# A nanobody against the RNA-binding protein KhpA

Target, KhpA from the Microgenomates group: MKEFLEYIVKKLTDNPDKVVIEESTVDNQLILTLKIDKNDMGKVIGKEGKIISALRNLVKVAGMKEGKQIRVELLEA

Starting nanobody: QVQLVESGGGLVQVGGSLRLSCVVSGSLLDSDALGWYRQAPGKRREMVADILDIDIIAYAGSVKGRFTISRDNAKKTSYLQMNNVKPEDTGVYYCRLLQGRAYWGQGTQVTVSS

Backbone model:
């Protein structure tokens, strides 16, 4: 899932080399941290958050199939 | 009609802590983005931390690990816990709600002194 999300996020950004996606687990929650260049944050979030919400929903569907709860964290670099 | 009221600003010493609160009057859904922006003199308003949805949080890199955003939906309140503050954290802090458009509070001043 991380590799697929990384591919899509890099396609949305002008600085794909700065895109880093990290996974961590806290209390049975999978946390996906997307480190994104400051100037690309708006492209990943999208108007009214619609792009990041769509990505979150896709990731949540995969997480439900694996019995995991998922949180998304965006980190402006 | 939506109103946002920030509180908790003030003077804080370098390395200190401060907790900001923002109370939303009116309708607030768990999916409504509710977050914090700041503006230093002579600079543009920039994101500090933002709860974009119940499971999506964004942070400025300069505050990650030092600031924590949270919200209490029963109280319609957003909190910004500011720890280990630095002089560059000085500015006016604004609460922002997205409900079809952006709604802003009047801001609360945070001043970090050495």
């Amino acid at each position: 899932m991380k590799e697929f999300l990384e591919y899509i996020v890099k396609k949305l950004t002008d600085n794909p080399d700065k895109v880093v996606i990290e996974e961590s687990t806290v209390d049975n929650q999978l946390i996906l941290t997307l480190k994104i260049d400051k100037n690309d944050m708006g492209k990943v979030i999208g108007k009214e958050g619609k792009i990041i919400s769509a990505l979150r929903n896709l990731v949540k569907v995969a997480g439900m199939k694996e019995g995991k709860q998922i949180r998304v964290e965006l980190l402006e670099a | 009609q939506v109103q946002l009221v920030e509180s908790g600003g003030g003077l804080v010493q370098v390395g200190g802590s401060l907790r900001l609160s923002c109370v939303v009057s009116g309708s607030l859904l768990d999916s409504d983005a509710l977050g914090w922006y700041r503006q230093a003199p002579g600079k543009r308003r920039e994101m500090v931390a933002d709860i974009l949805d119940i499971d999506i949080i964004a942070y400025a890199g300069s505050v990650k690990g030092r600031f924590t955003i949270s919200r209490d939906n029963a109280k319609k309140t957003s909190y910004l816990q500011m720890n280990n503050v630095k002089p560059e954290d000085t500015g006016v802090y604004y609460c922002r709600l997205l409900q079809g458009r952006a709604y802003w509070g009047q801001g609360t001043q945070v001043t970090v002194s050495s």

The site combined a helical surface with an adjoining strand. The nanobody's CDR2 and following framework ran along that strand, with D55, I57, Y59 and G61 making backbone hydrogen bonds to target V72, L74 and E76. L52 and I56 rested against the helical surface, while D53 and D55 formed salt bridges with target R56 and K60, respectively.

Numbering is sequential along each chain, and residues belong to the binder unless labelled as the target's. All structures and outcomes were computed rather than measured, by comparing each variant's predicted interface with that of its parent, the best design so far.

1. Y59→R looked like a large step backward in predicted binding. Y59 had bonded through its backbone to target L74 and E76, and the variant could not be placed reliably. Arginine can make the same backbone bonds, so those contacts alone did not explain the loss.

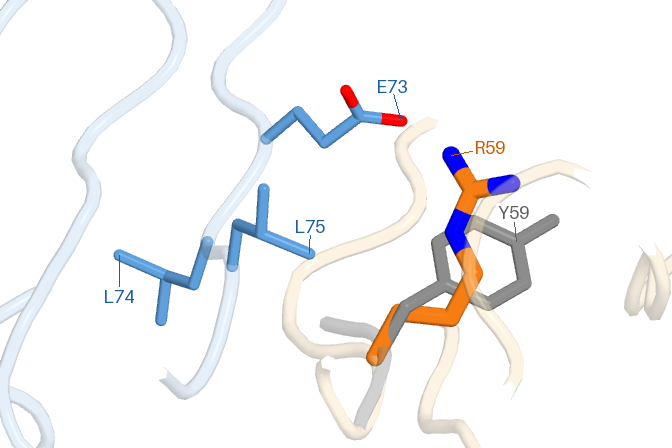
Y59→R laid onto the parent's pose near target E73, L74 and L75, with the old side chain gray, the new one orange and target residues blue. The close-ups each come from a single predicted structure, whose polar contacts are dashed; the discussion ignores those that don't recur across predictions.

2. D53→N was expected to weaken the complex greatly. The aspartate had paired with target R56, and no dependable binding geometry emerged with asparagine. Since the amide keeps roughly the same size, the result suggested a need for the carboxylate.

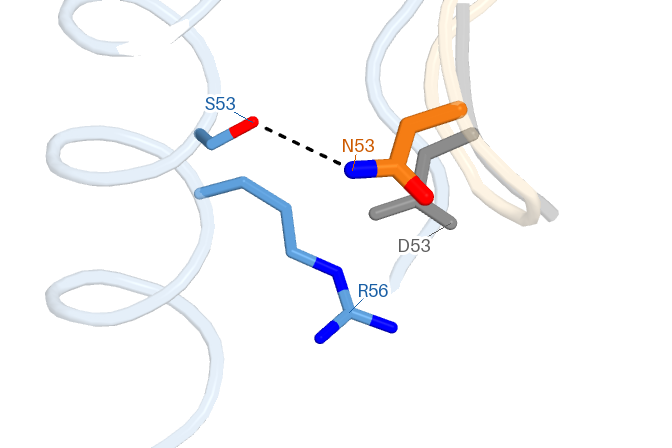
D53→N beside target S53 and R56.

3. With L52→R, D55→R and Y59→M in place, the binder was predicted to bind far worse. Its position on the target became uncertain. Positive charges had replaced both the leucine touching target I45 and the acid paired with target K60. Either was a plausible mismatch, but their effects could not be separated from each other or from the methionine's.

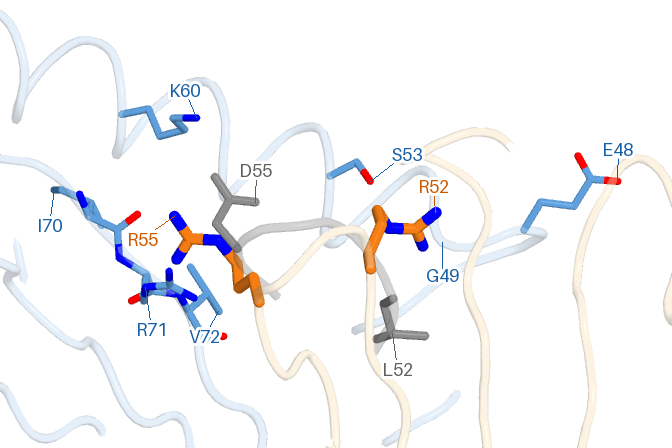
D55→R and L52→R laid onto the parent's pose near target G49, S53, K60 and R71.

4. D55→L reduced modelled engagement of the target. D55 had paired with target K60, leaned on target R71 and bonded to the backbone of target V72. The variant found no convincing placement, perhaps because a hydrocarbon side chain suited these basic surroundings poorly.

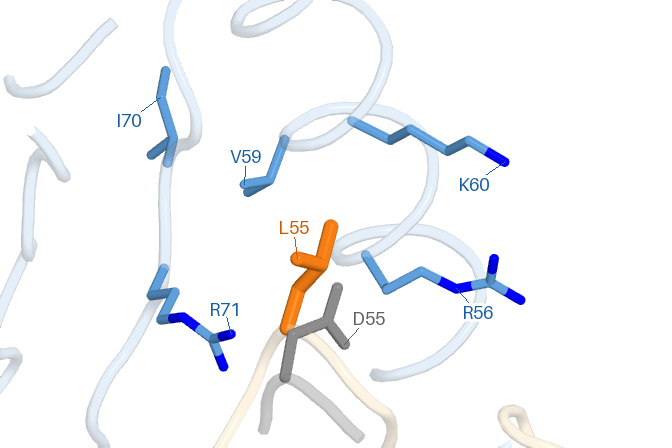
D55→L among target R56, K60 and R71.

5. The combination of D55→V, I56→L and Y59→D was computed to bind far more weakly than the parent. It removed the acid at 55, reshaped the side chain lying against target I52, S53 and R56, and put a charge in the paired strand. Without a trustworthy structure or isolated changes, no single cause could be assigned.

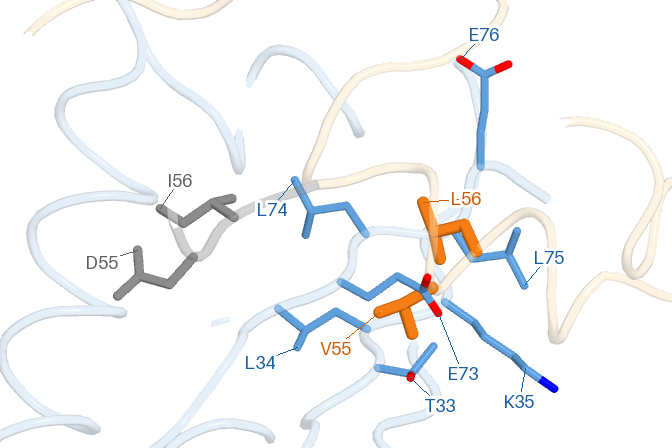
I56→L and D55→V laid onto the parent's pose, with target T33, L34, K35 and E73 to E76.

6. The binder with I57→F was expected to bind more avidly than the parent. Position 57 kept its backbone bonds to target V72 and L74, and the new ring also lay against target R71. An aromatic face offers a broad surface to an arginine side chain, which probably accounted for the gain. This variant became the parent.

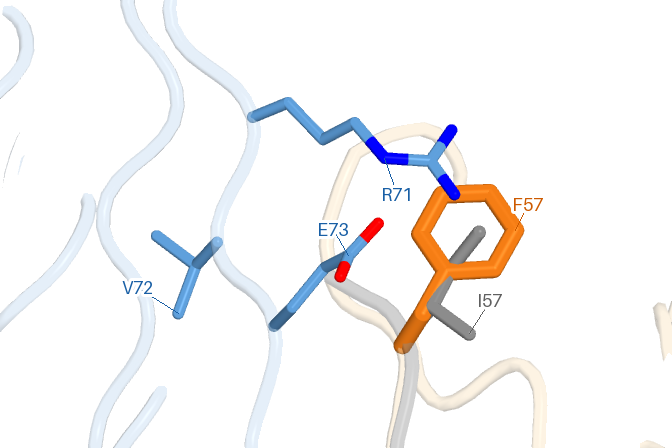
I57→F beside target R71, V72 and E73.

7. L52→V looked like a step backward in the prediction. Both side chains touched target I45, and D55 regained a salt bridge with target K60 that the parent lacked. The contacts gave no clear reason for the loss, although the shorter valine may have fitted less snugly.

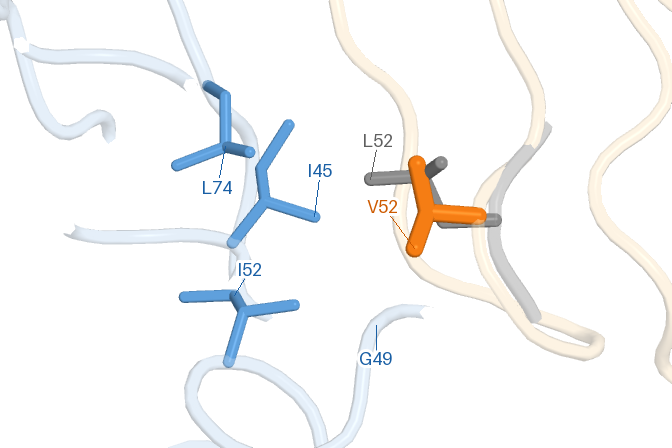
L52→V among target I45, G49, I52 and L74.

8. Y59→D was expected to weaken the complex severely. The parent's backbone pairing with target L74 and E76 gave way to an uncertain arrangement. Aspartate is a poor strand former, and its charge may also have been unwelcome near target E73 and E76.

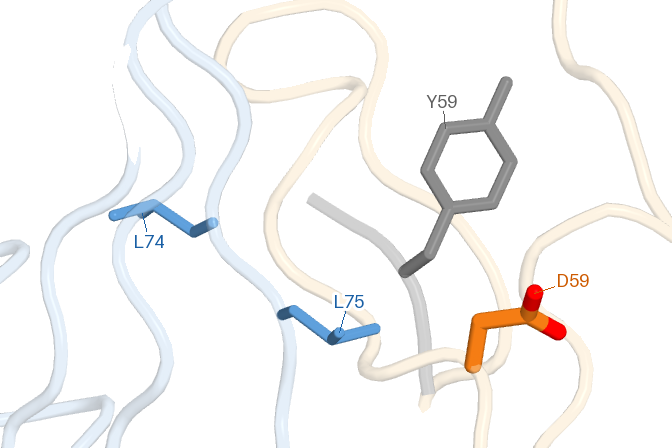
Y59→D laid onto the parent's pose beside target L74 and L75.

9. With D55→T in place, predicted binding was far worse. In this parent, D55 lay against target R56 and formed a salt bridge with it, besides its backbone bond to target V72. The variant could not be positioned with confidence. Polar threonine had thus fared poorly, as had nonpolar leucine, suggesting that the negative charge mattered.

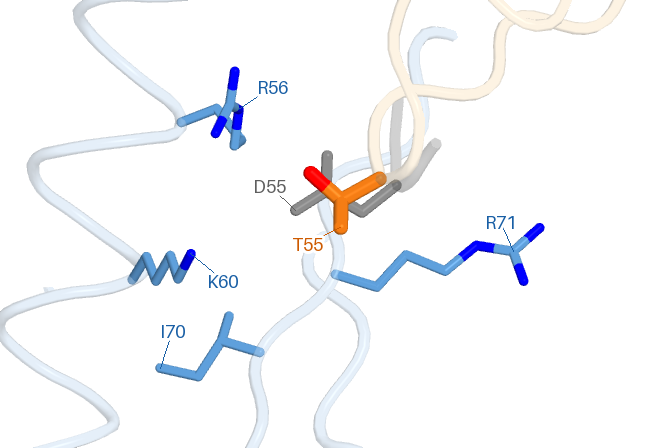
D55→T among target R56, K60, I70 and R71.

10. Together, D55→T, Y59→W and G100→V sharply reduced modelled engagement. No reliable complex emerged. G100, in CDR3, had only grazed target E48. Because D55→T alone had caused a large loss, the variant said little about the other two changes.

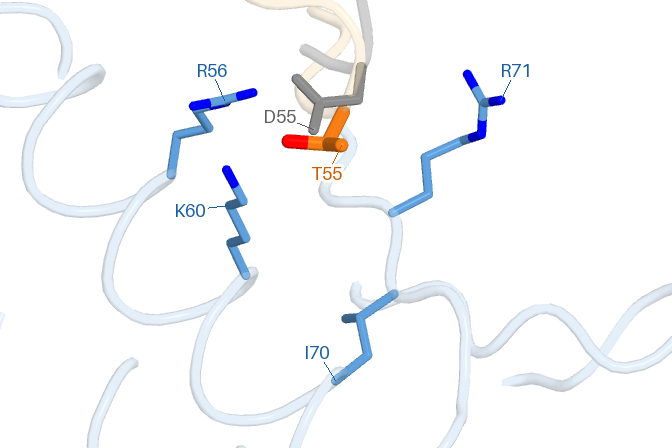
D55→T in the combined variant, with target R56, K60, I70 and R71.

11. D53→N, now made on the F57 parent, was computed to bind far more weakly. Asparagine formed a hydrogen bond to target S53 and a backbone hydrogen bond with target R56, in place of the salt bridge to that arginine. These neutral contacts apparently could not substitute for an acid near a basic patch.

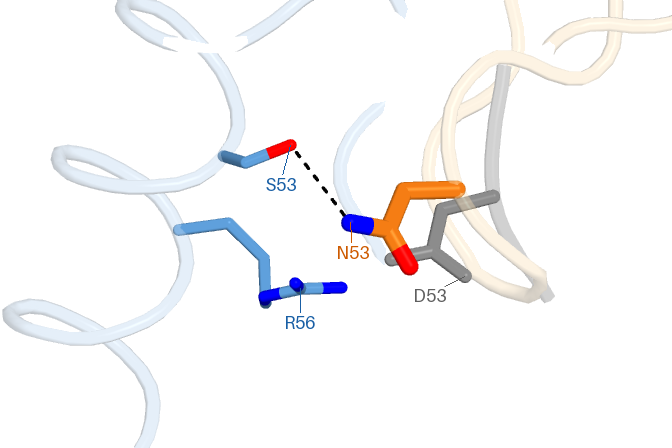
D53→N with target S53 and R56.

12. The binder with Y59→F, L98→R and G100→K was expected to bind more avidly, and it became the parent. F59 kept the backbone bonds to target L74 and E76, while neither new CDR3 residue made a lasting contact. I56 gained contact with target S53, and A58 eased away from target L74. D53 exchanged its salt bridge with target R56 for a hydrogen bond to target S53, so that particular bridge appeared dispensable. The contacts did not explain the gain, and no one change could take the credit.

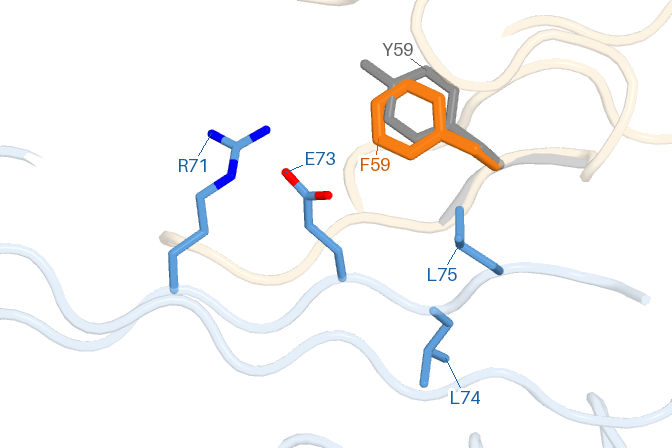
Y59→F near target R71, E73, L74 and L75.

13. L52→Y, F57→I and A58→V together looked like a major setback for predicted binding. Yet Y52 reached target G49 as well as target I45, I57 still touched target R71, V58 met target L74, and D53 again paired with target R56. Undoing the favorable phenylalanine at 57 may have contributed, but the contacts did not reveal the cause.

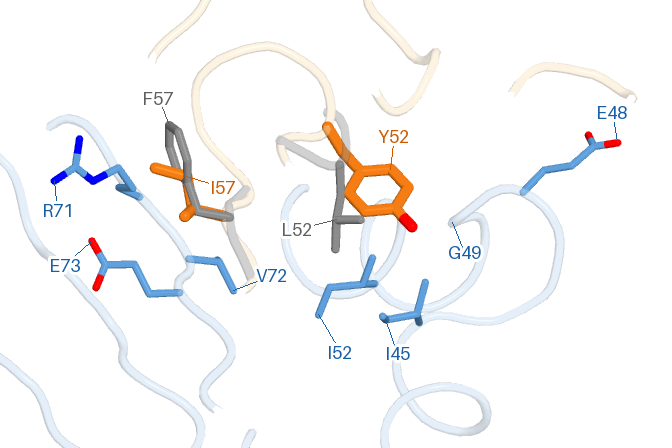
F57→I and L52→Y with target I45, G49, R71 and V72.

14. D55→V, F57→E and F59→N were expected to weaken the complex greatly. All three positions had bonded to the target strand, and the variant had no dependable placement. Losing the aspartate and both aromatic rings at once may have undermined that pairing.

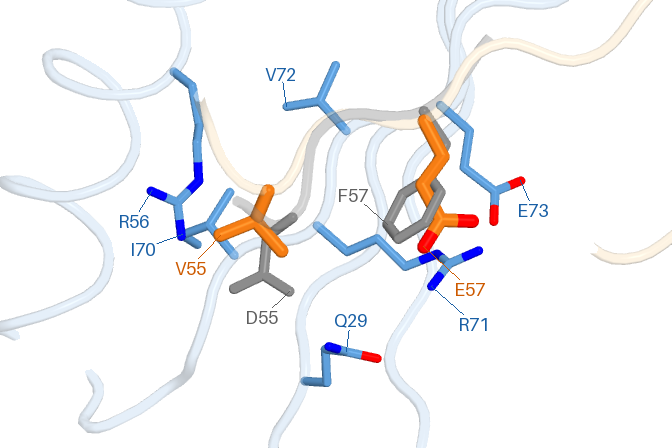
F57→E and D55→V laid onto the parent's pose near target R56, R71, V72 and E73.

15. With F59→E in place, the binder was predicted to bind worse. Glutamate preserved the backbone bonds and touched target L75, while D53 regained its bridge to target R56 and A58 its contact with target L74. Losing the ring, or adding an acid near target E73 and E76, presumably outweighed those additions.

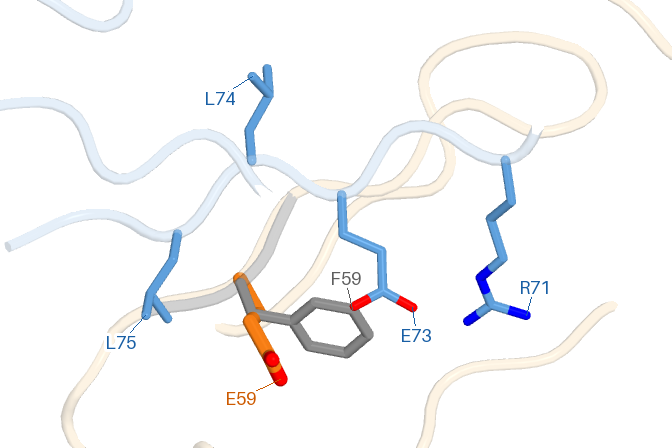
F59→E near target R71, E73, L74 and L75.

16. I56→V improved modelled engagement and was kept. Isoleucine had touched target I52, S53, R56 and V72, whereas valine touched only target I52 and R56. That arginine gained a salt bridge with D53 and a backbone hydrogen bond with I54, and lost its bridge with D55. The smaller side chain may have let the loop settle more favorably around it.

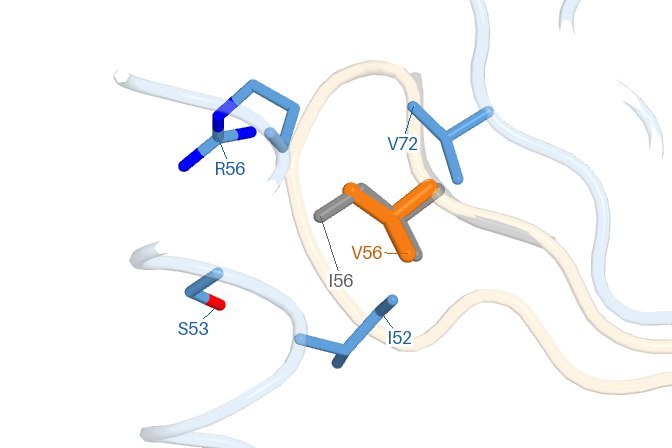
I56→V among target I52, S53, R56 and V72.

The best design carried I56→V, I57→F, Y59→F, L98→R and G100→K. Its interface was modelled with confidence, and it was predicted to bind far better than the starting nanobody.

Final sequence: QVQLVESGGGLVQVGGSLRLSCVVSGSLLDSDALGWYRQAPGKRREMVADILDIDVFAFAGSVKGRFTISRDNAKKTSYLQMNNVKPEDTGVYYCRLRQKRAYWGQGTQVTVSS

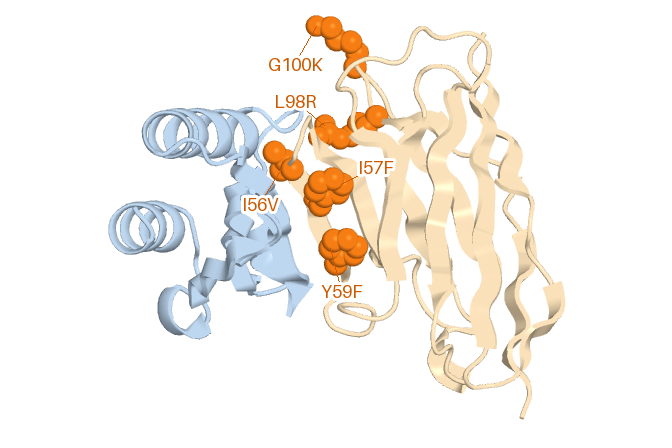
The whole final complex, with the target pale blue, the binder pale orange and side chains that differ from the start as orange spheres.

The predictions favored a binder whose backbone at 55, 57, 59 and 61 paired with target V72, L74 and E76. Along that strand they favored phenylalanine at 57, against target R71, and tyrosine or phenylalanine at 59. On the helical side they preferred leucine at 52, against target I45, a compact valine at 56, and aspartates at 53 and 55 near target R56, even though individual salt bridges came and went. Framework M47 and K64 added contacts but were never varied, and the basic CDR3 residues were never tested alone.

The changes to avoid, by these predictions, were removing either aspartate, placing a charge at 59 and shortening the leucine at 52. Additional contacts did not by themselves signal better predicted binding.